The starting design is an antibody Fv that sits across a helix of its target, a DUF2007 domain-containing protein from Bacteroidota. Both the structures and the binding outcomes described here come from computation, and none has been measured.

Target sequence: MTDQSNLVKVFTGTEVTVELLKGKLQEIGITGIVKNEFQSGAVAGFGGGPFSIEYYILESDLKKAEPILSEFSKNN

Starting design: VH: QVQLKESGPGLVAPSQSLSITCTVSGFSSDFYLDNWIRQPPGKGLEWLGMILVSGRKAYNSALKSRLSITKDNSKSQVFLKMNSLQTDDTARYYCARFEYTLGAPTLKTYWGQGTLVTVSA VL: DIQMTQTTSSLSASLGDRVTISCRASHDTSGLVNWYQQKPDGTLKLLIYYASNLQSGVPSRFSGSGSGTDYSLTISNLEQEDVATYFCQQFSISQTTFGGGTKLEIK

Structure prediction before any mutation:
């Protein structure tokens, strides 16, 4: 049973990067929701266009997800 | 750094199957996908398909019925199989790793040198 | 499927010139377009990712621009080492398409 009222956003990116994160989280039993928040505007590295795909997971899964979220946020 | 090397049969008869192995060495992040791309002599690049680190796949829709991409993570290998070869499948076949990061939206690509496959009667 | 068209298949220019290579998508790609250089020996290298971001290690005389369906790669101050074929590429999770390539030569 899943309580959808406690969803939190853990990542915003492209379709590919969201899919990569989703796959890693699913390997440890965490499922979530993809939201396609499209924004037009100037490119500022992270903004605009298709870079507005969001991934949400249950708040109760945050602690379990933290190692993956931390590694995924590192720039190598 | 990441290095890729393709190993394939060289010469194949028409109607036979092609098997190519891409061997990956060096350190790579866990956030990547691997592509198969071919280039017929004197022509442009044609994407064949890809496999994400998670195992999810996608294929060129025109070639999908003839293609299979698999991997063996324990050997750091990615495999391409293509059935029912014809002479117009003659090409240099490349594997390429696309690595992604979260911080700045960056992309790094690593390409093998490619292996020539000639399909000749 | 999205098709990528580079209408100019061959381009000849002089050292020091500014050249622009065009790429048109059949549908809006939302800026998910990369540019690649293929040297005469076959070596492939990413130049520009996500339409306008210059890859690390690529000279600043390369730049990319465009949105929607129209994209371009610009090389300012052309040098001999820029002799190559240039490919645009759109990508998504479900499919990827290259343009036909534009061969650049120095006259």
């Amino acid at each position: 049973m899943t309580d959808q009222s406690n969803l939190v956003k853990v990542f915003t990116g492209t379709e590919v990067t969201v899919e990569l994160l989703k796959g890693k989280l699913q390997e440890i039993g965490i499922t979530g929701i993809v939201k396609n928040e499209f924004q037009s505007g100037a490119v500022a590295g992270f903004g605009g266009g298709p870079f507005s795909i969001e991934y949400y997971i249950l708040e109760s899964d945050l602690k379990k997800a933290e190692p993956i979220l931390s590694e995924f946020s590192k720039n190598n | 750094q990441v290095q890729l090397k393709e190993s394939g049969p060289g010469l194949v008869a028409p109607s036979q199957s092609l098997s190519i192995t891409c061997t990956v060495s060096g350190f790579s992040s866990d956030f990547y996908l691997d592509n198969w791309i071919r280039q017929p002599p004197g022509k442009g690049l044609e994407w064949l398909g890809m496999i994400l680190v998670s195992g999810r796949k996608a294929y060129n829709s025109a070639l999908k019925s003839r293609l299979s991409i698999t991997k063996d993570n324990s050997k750091s290998q990615v495999f391409l199989k293509m059935n029912s070869l014809q002479t117009d499948d003659t090409a240099r076949y490349y594997c390429a790793r696309f690595e992604y990061t979260l911080g700045a939206p960056t992309l790094k690509t690593y390409w093998g040198q490619g292996t020539l496959v000639t399909v000749s009667a | 499927d999205i098709q990528m068209t580079q209408t100019t298949s061959s381009l000849s220019a002089s050292l020091g010139d500014r050249v622009t290579i065009s790429c048109r998508a059949s549908h809006d790609t939302s800026g998910l377009v990369n540019w690649y250089q293929q040297k005469p020996d076959g070596t492939l290298k990413l130049l520009i990712y996500y339409a306008s971001n210059l890859q690390s290690g690529v000279p600043s005389r390369f730049s990319g621009s465009g949105s929607g369906t129209d994209y371009s790669l610009t090389i300012s101050n052309l040098e001999q080492e820029d002799v190559a074929t240039y490919f645009c590429q759109q990508f998504s999770i479900s499919q990827t398409t290259f343009g036909g390539g534009t061969k650049l030569e120095i006259k």

Numbering runs sequentially along each chain. Binder residues are labelled VH or VL, and those with no chain label belong to the target.

The helix presents Val16, Thr17 and Leu20 to VH Tyr100 in CDR-H3. In CDR-H2, VH Leu52 rests on Glu19 and Leu20, and VH Arg56 makes a salt bridge with Glu19. VH Phe31 in CDR-H1 spans Leu20, Lys24 and a second helix carrying Glu71 and Phe72, while VH Leu102 reaches Phe11 and Phe72. On the other side, VL Phe91 and VL Ile93 cover Val16, and VL Leu32 and VL Tyr50 meet a target loop at Pro50 and Phe51. Each mutant is built on, and compared with, the best design so far, called the parent.

The first mutant combines VH Tyr100Thr with VL Leu32Phe, a change that seems to hurt predicted binding. In the parent, VH Tyr100 lies over Val16, Thr17 and Leu20, and VL Leu32 touches Thr14 and Pro50. The mutant has no reliable pose. Threonine may be too short to cover the helix, or phenylalanine too bulky beside the loop, but the two cannot be separated. The parent stays.

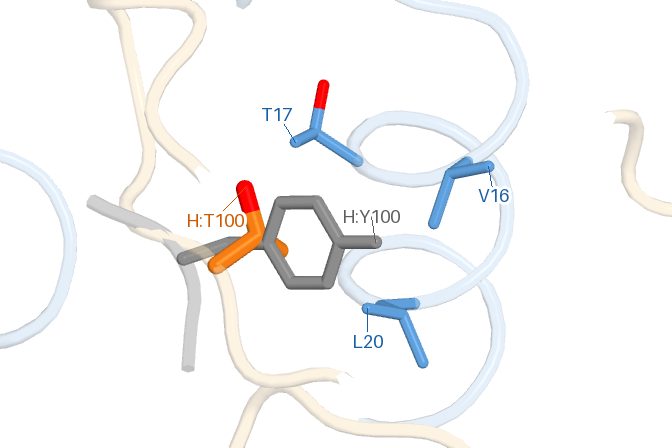
VH Tyr100Thr beside Val16, Thr17 and Leu20, with the old side chain in gray, the new one in orange and target residues in blue. Only one of the repeated predictions is pictured each time, with dashes for its possible hydrogen bonds; only those that persist from model to model count as bonds in the text.

With VL Ser30Arg in place, modelled binding is far stronger than for the parent. This CDR-L1 serine only grazes Pro50, whereas arginine brushes Phe38, Gly49, Pro50 and Ser52. Its length and flat, polar tip may suit this glycine-rich region, though such light contacts hardly explain so large a gain. VH Leu102 also loses its backbone hydrogen bond to Phe72. The substitution is carried forward.

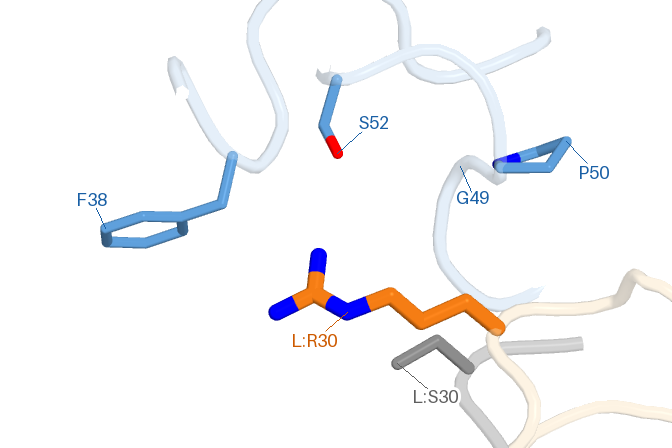
VL Ser30Arg with the target's Phe38, Gly49, Pro50 and Ser52.

Under VH Ser54Val, the interface is expected to become stronger. Serine in this CDR-H2 position scarcely meets Gly23, while valine settles against both Gly23 and Lys24. A glycine leaves a hollow on a helix surface, and a small branched hydrophobe plausibly fills it. The VH Leu102 backbone bond to Phe72 returns, although VH Asp30 gives up the packing and salt bridge it has with Lys24 in the parent. This mutant becomes the parent.

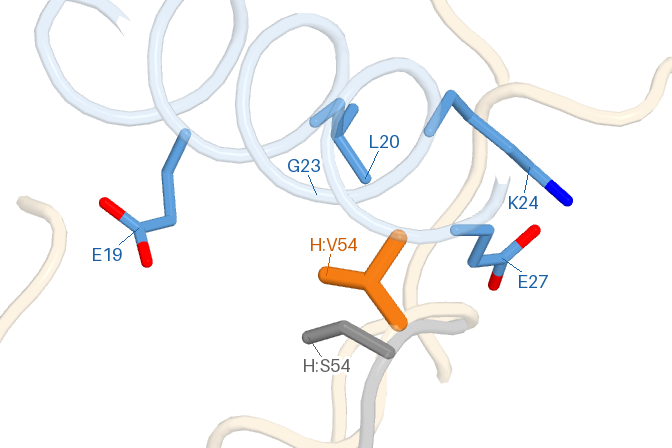
VH Ser54Val with the target's Glu19, Leu20, Gly23, Lys24 and Glu27.

The thing to know about VH Phe31Leu, VH Leu52Ile and VL Phe91Asp together is that they greatly weaken the predicted interaction. VH Leu31 keeps Phe72 and picks up Leu20, but loses the ring's contacts with Lys24 and Glu71. VH Ile52 only skims Glu19, where leucine rests on Glu19 and Leu20. VL Asp91 puts a charge near the hydrophobic Val16, replacing a ring that has no steady contact in this parent. VH Asp30 gains Phe72 and VH Val54 slips off Lys24. Any of the three substitutions could be responsible, and none is kept.

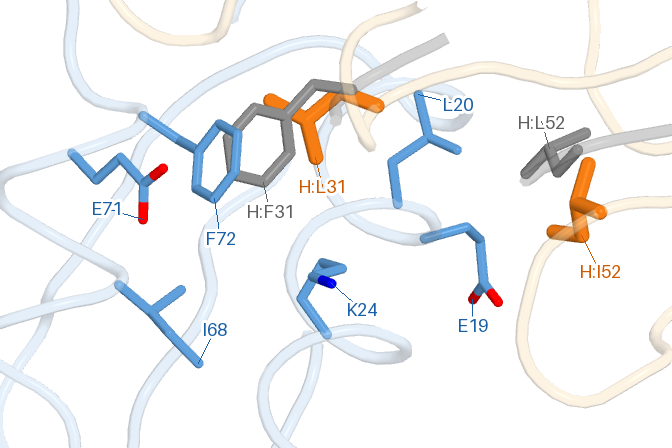
VH Phe31Leu and VH Leu52Ile with the target's Glu19, Leu20, Lys24, Ile68, Glu71 and Phe72.

Pairing VL Arg30Met with VL Tyr50Leu leaves the binder's computed hold on the target much looser. In the parent, VL Arg30 leans on Phe38 and VL Tyr50, in CDR-L2, on Phe51. The mutant cannot be placed with confidence. It lacks both a charged tip and an aromatic partner for Phe51, and either loss might matter. The parent is retained.

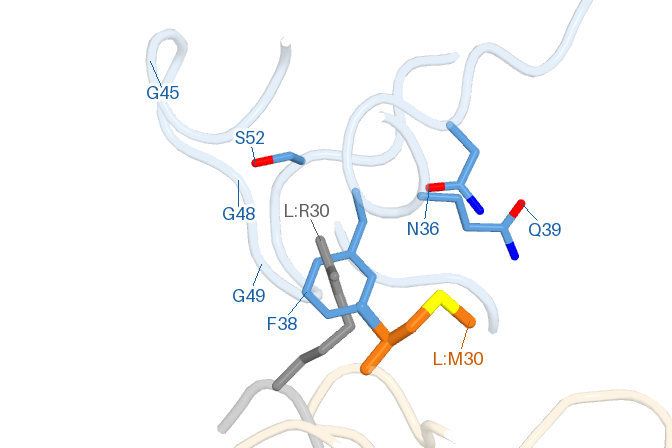
VL Arg30Met with the target's Asn36, Phe38, Gln39, Gly45, Gly48, Gly49 and Ser52.

For VH Tyr100Phe with VH Thr106Ile, predicted affinity shows no real departure from the parent. Phenylalanine covers Val16, Thr17 and Leu20 just as tyrosine does, suggesting that the hydroxyl is dispensable. Farther along CDR-H3, VH Thr106 has a faint contact with Asn75 that isoleucine does not maintain, and the VH Leu102 backbone bond to Phe72 disappears. Neither substitution is adopted here.

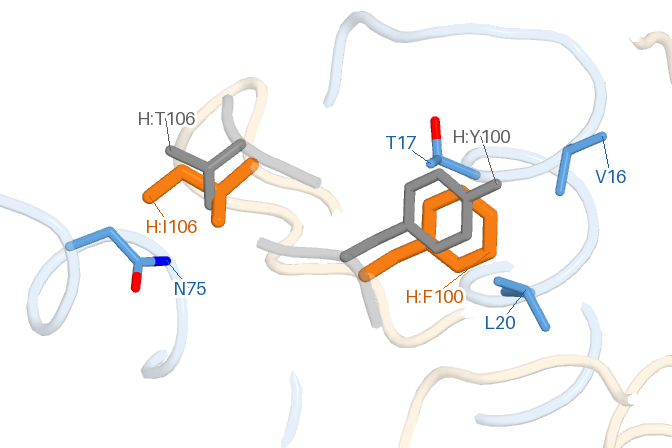
VH Tyr100Phe and VH Thr106Ile with the target's Val16, Thr17, Leu20 and Asn75.

The VH Leu52Ala change seems to hurt modelled binding badly. Leucine rests on Glu19 and Leu20, but the mutant takes a different pose, with alanine against Glu27, about two turns along the helix. A methyl group probably cannot supply the packing that seats CDR-H2 at its original spot. Leucine stays.

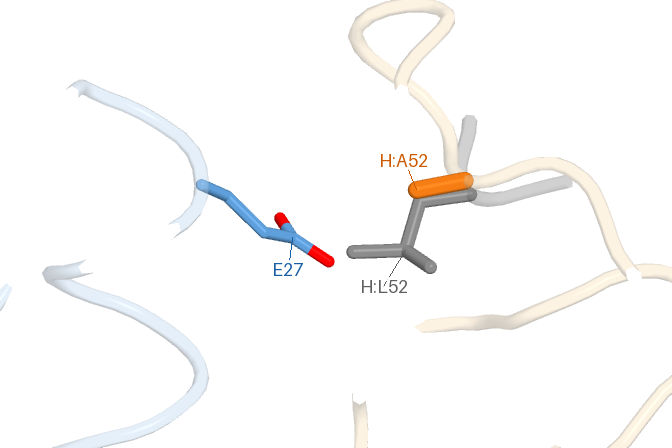
VH Leu52Ala with the target's Glu27, the parent laid onto the mutant's pose.

With VL Arg30Tyr in place, binding is predicted to be weaker than for the parent. Tyrosine lies against Pro50 instead of Phe38. Since a large ring does not replace arginine, bulk alone is probably not enough here, and flexible reach or positive charge may be what counts. Arginine is kept.

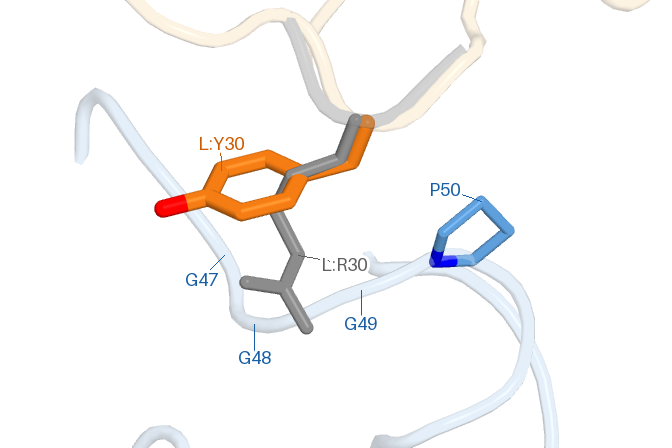
VL Arg30Tyr with the target's Gly47, Gly48, Gly49 and Pro50, the parent laid onto the mutant's pose.

Under VH Phe31His and VL Arg30Asn, the computed interface becomes far weaker. The parent's VH Phe31 touches Lys24, Glu71 and Phe72, and its VL Arg30 touches Phe38, but no trustworthy pose emerges for the mutant. Histidine is more polar than phenylalanine and asparagine much shorter than arginine, so either side of the interface could be suffering. Both substitutions are dropped.

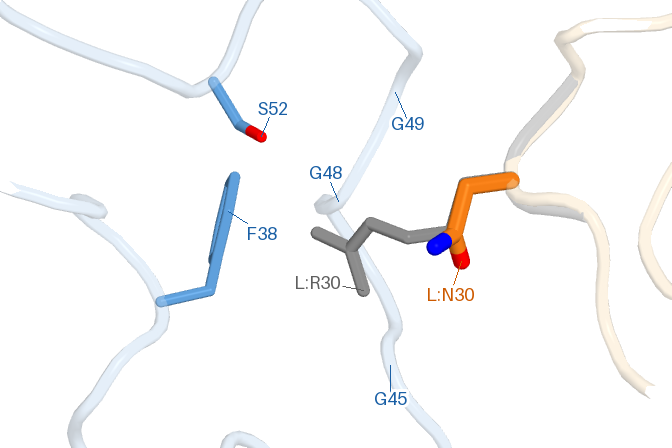
VL Arg30Asn with the target's Phe38, Gly45, Gly48, Gly49 and Ser52, the mutant laid onto the parent's pose.

What stands out about VH Glu99Asp with VH Tyr100Phe is that the pair strengthens the predicted interaction. The contacts do not say why: neither acid at VH 99 touches the target steadily, and either ring at VH 100 covers Val16, Thr17 and Leu20. The shorter acid might subtly reshape CDR-H3, but it is never tested alone, and phenylalanine's earlier neutral showing came with another substitution. Both go into the new parent.

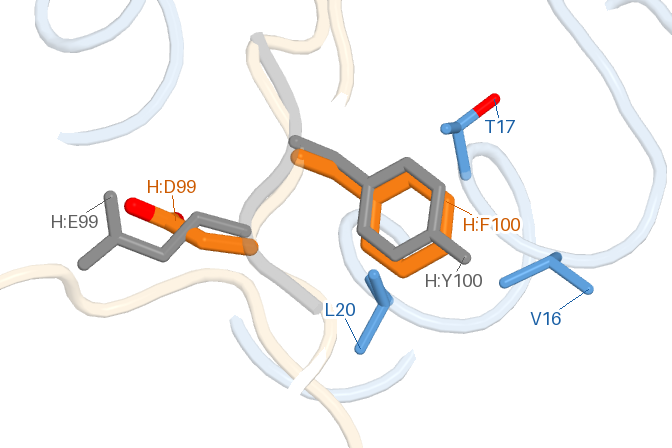
VH Tyr100Phe and VH Glu99Asp with the target's Val16, Thr17 and Leu20.

VH Pro105Trp leaves the modelled grip on the target about as it was. Proline at this CDR-H3 position meets Phe51. Tryptophan keeps that contact and adds Asn76, while neighbouring VH Ala104 comes onto Phe11. There appears to be room for a large ring, but more contact does not bring a clear gain, and the parent stands.

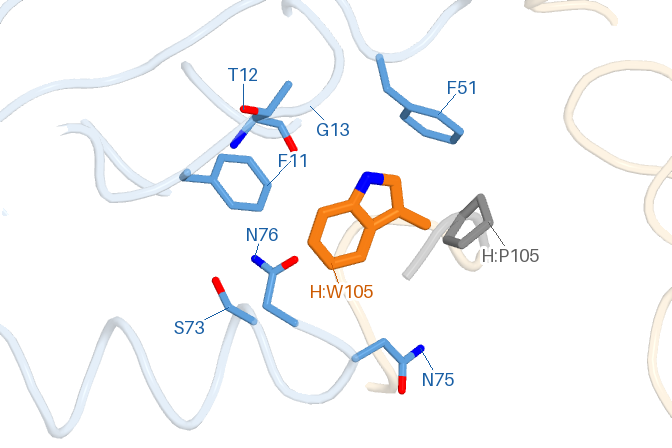
VH Pro105Trp with the target's Phe11, Thr12, Gly13, Phe51, Ser73, Asn75 and Asn76.

For VH Arg56Lys, expected affinity is roughly level with the parent's. Lysine still lies against Glu19, though without arginine's salt bridge. That bridge may be worth little, as is common for ion pairs exposed to water, although lysine does preserve the positive charge. Arginine remains.

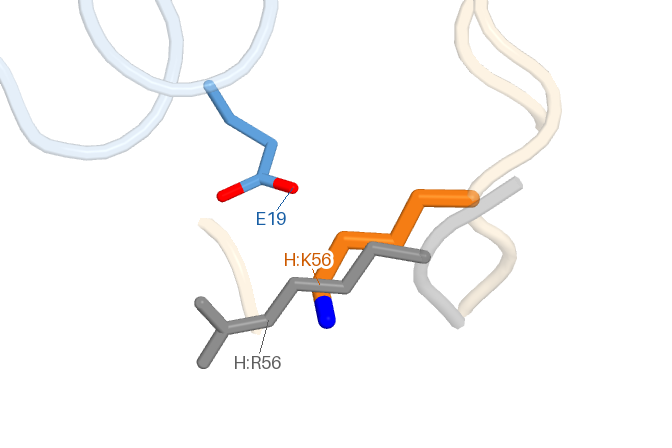
VH Arg56Lys with the target's Glu19.

The VH Thr101Asp change seems to do next to nothing to predicted binding. Threonine in this CDR-H3 position rests on Asn75, which aspartate only grazes, and VH Phe31 loses touch with Glu71. Asn75 lies in the target's C-terminal tail, where a looser contact may cost little. The parent is unchanged.

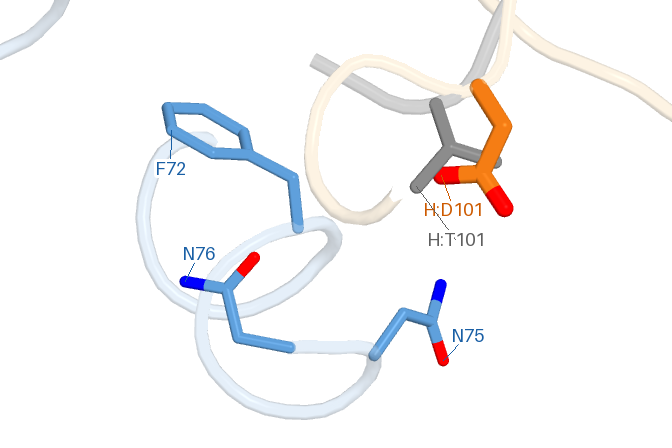
VH Thr101Asp with the target's Phe72, Asn75 and Asn76.

With VH Ser29His, VH Pro105Gln and VL Ser52Asn in place, computed binding is stronger than for the parent. VH Ser29 in CDR-H1 has no steady contact, whereas histidine packs against Asn76 and hydrogen bonds to it. VH Gln105 keeps proline's contact with Phe51, adds Phe11 and hydrogen bonds to the backbone of Thr12, a natural partner for an amide beside a strand. VH Gly103 also gains a backbone bond to Phe72. Neither residue at VL 52 in CDR-L2 engages the target steadily. The new polar contacts are a plausible explanation, but no single substitution can be credited, and all three are carried forward.

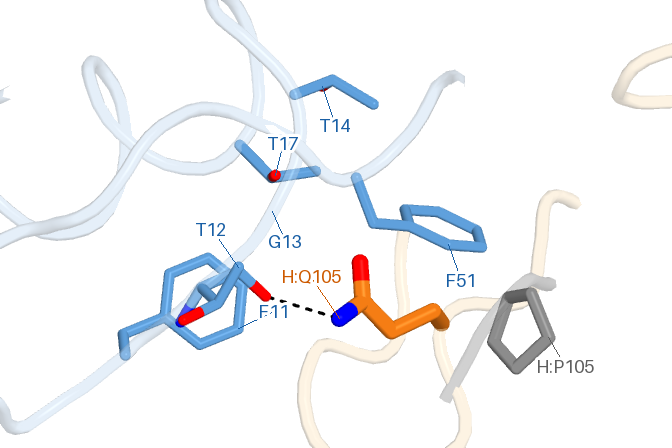
VH Pro105Gln with the target's Phe11, Thr12, Gly13, Thr14, Thr17 and Phe51.

Under VH Phe100Met and VH Leu102Val, the interface is predicted to weaken. Methionine retains the ring's contacts with Val16, Thr17 and Leu20. Valine, however, loses leucine's packing against Phe11, Thr17 and Phe72 and merely brushes Lys74. The VH Gly103 backbone bond goes too, as does the packing of VH His29 on Asn76 and VH Phe31 on Leu21, while VH Ala104 gains Phe11. This suggests that valine is too short for the hydrophobic patch, though methionine may share the blame. The parent is kept.

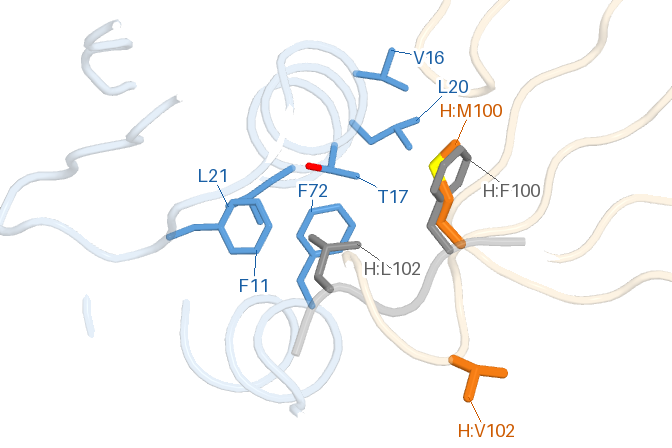
VH Phe100Met and VH Leu102Val with the target's Phe11, Val16, Thr17, Leu20, Leu21 and Phe72.

The point about VH Arg56Lys on this newer parent is that it leaves the modelled interaction essentially alone. As before, the salt bridge with Glu19 is lost and the packing survives, supporting the idea that either long, basic side chain will do. It is not adopted.

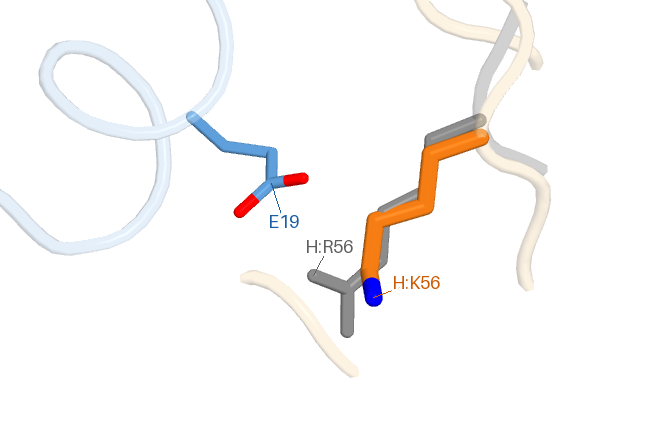
VH Arg56Lys with the target's Glu19.

The best design overall carries VH Ser29His, Ser54Val, Glu99Asp, Tyr100Phe and Pro105Gln, along with VL Ser30Arg and Ser52Asn. It is predicted to bind far better than the starting design, with a confidently modelled interface.

Final design: VH: QVQLKESGPGLVAPSQSLSITCTVSGFSHDFYLDNWIRQPPGKGLEWLGMILVVGRKAYNSALKSRLSITKDNSKSQVFLKMNSLQTDDTARYYCARFDFTLGAQTLKTYWGQGTLVTVSA VL: DIQMTQTTSSLSASLGDRVTISCRASHDTRGLVNWYQQKPDGTLKLLIYYANNLQSGVPSRFSGSGSGTDYSLTISNLEQEDVATYFCQQFSISQTTFGGGTKLEIK

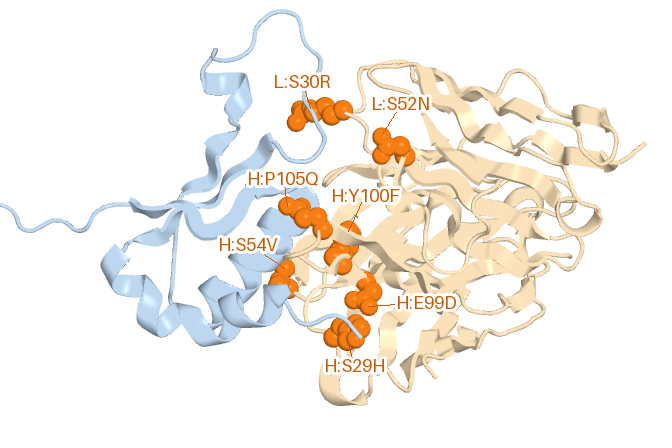
The whole final complex, with the target in pale blue, the binder in pale orange and the side chains that differ from the start as orange spheres.

For this target, the predictions favor hydrophobic cover along the helix from Val16 to Lys24. That means leucine at VH 52 against Glu19 and Leu20, valine at VH 54 over Gly23, and an aromatic ring at VH 100 over Val16, Thr17 and Leu20. They also favor arginine at VL 30 beside the glycine-rich loop, where its partner varies and is Gly48 in the final model. The evidence is firmest for VH 52, VH 54 and VL 30, each of which is changed on its own.

The best models also keep VH Phe31 and VH Leu102 against Phe72 and its hydrophobic neighbours, and VL Tyr50 against Phe51, though these are only tested in combinations. Hydrogen bonds from VH His29 to Asn76 and from VH Gln105 to the Thr12 backbone accompany a further predicted gain. VH 56 accepts arginine or lysine, and VH 101 threonine or aspartate, while tryptophan at VH 105 adds bulk without clear benefit. The predictions argue against shrinking VH Leu52 or replacing VL Arg30 and, more tentatively, against smaller or more polar side chains at VH 31, 100 and 102.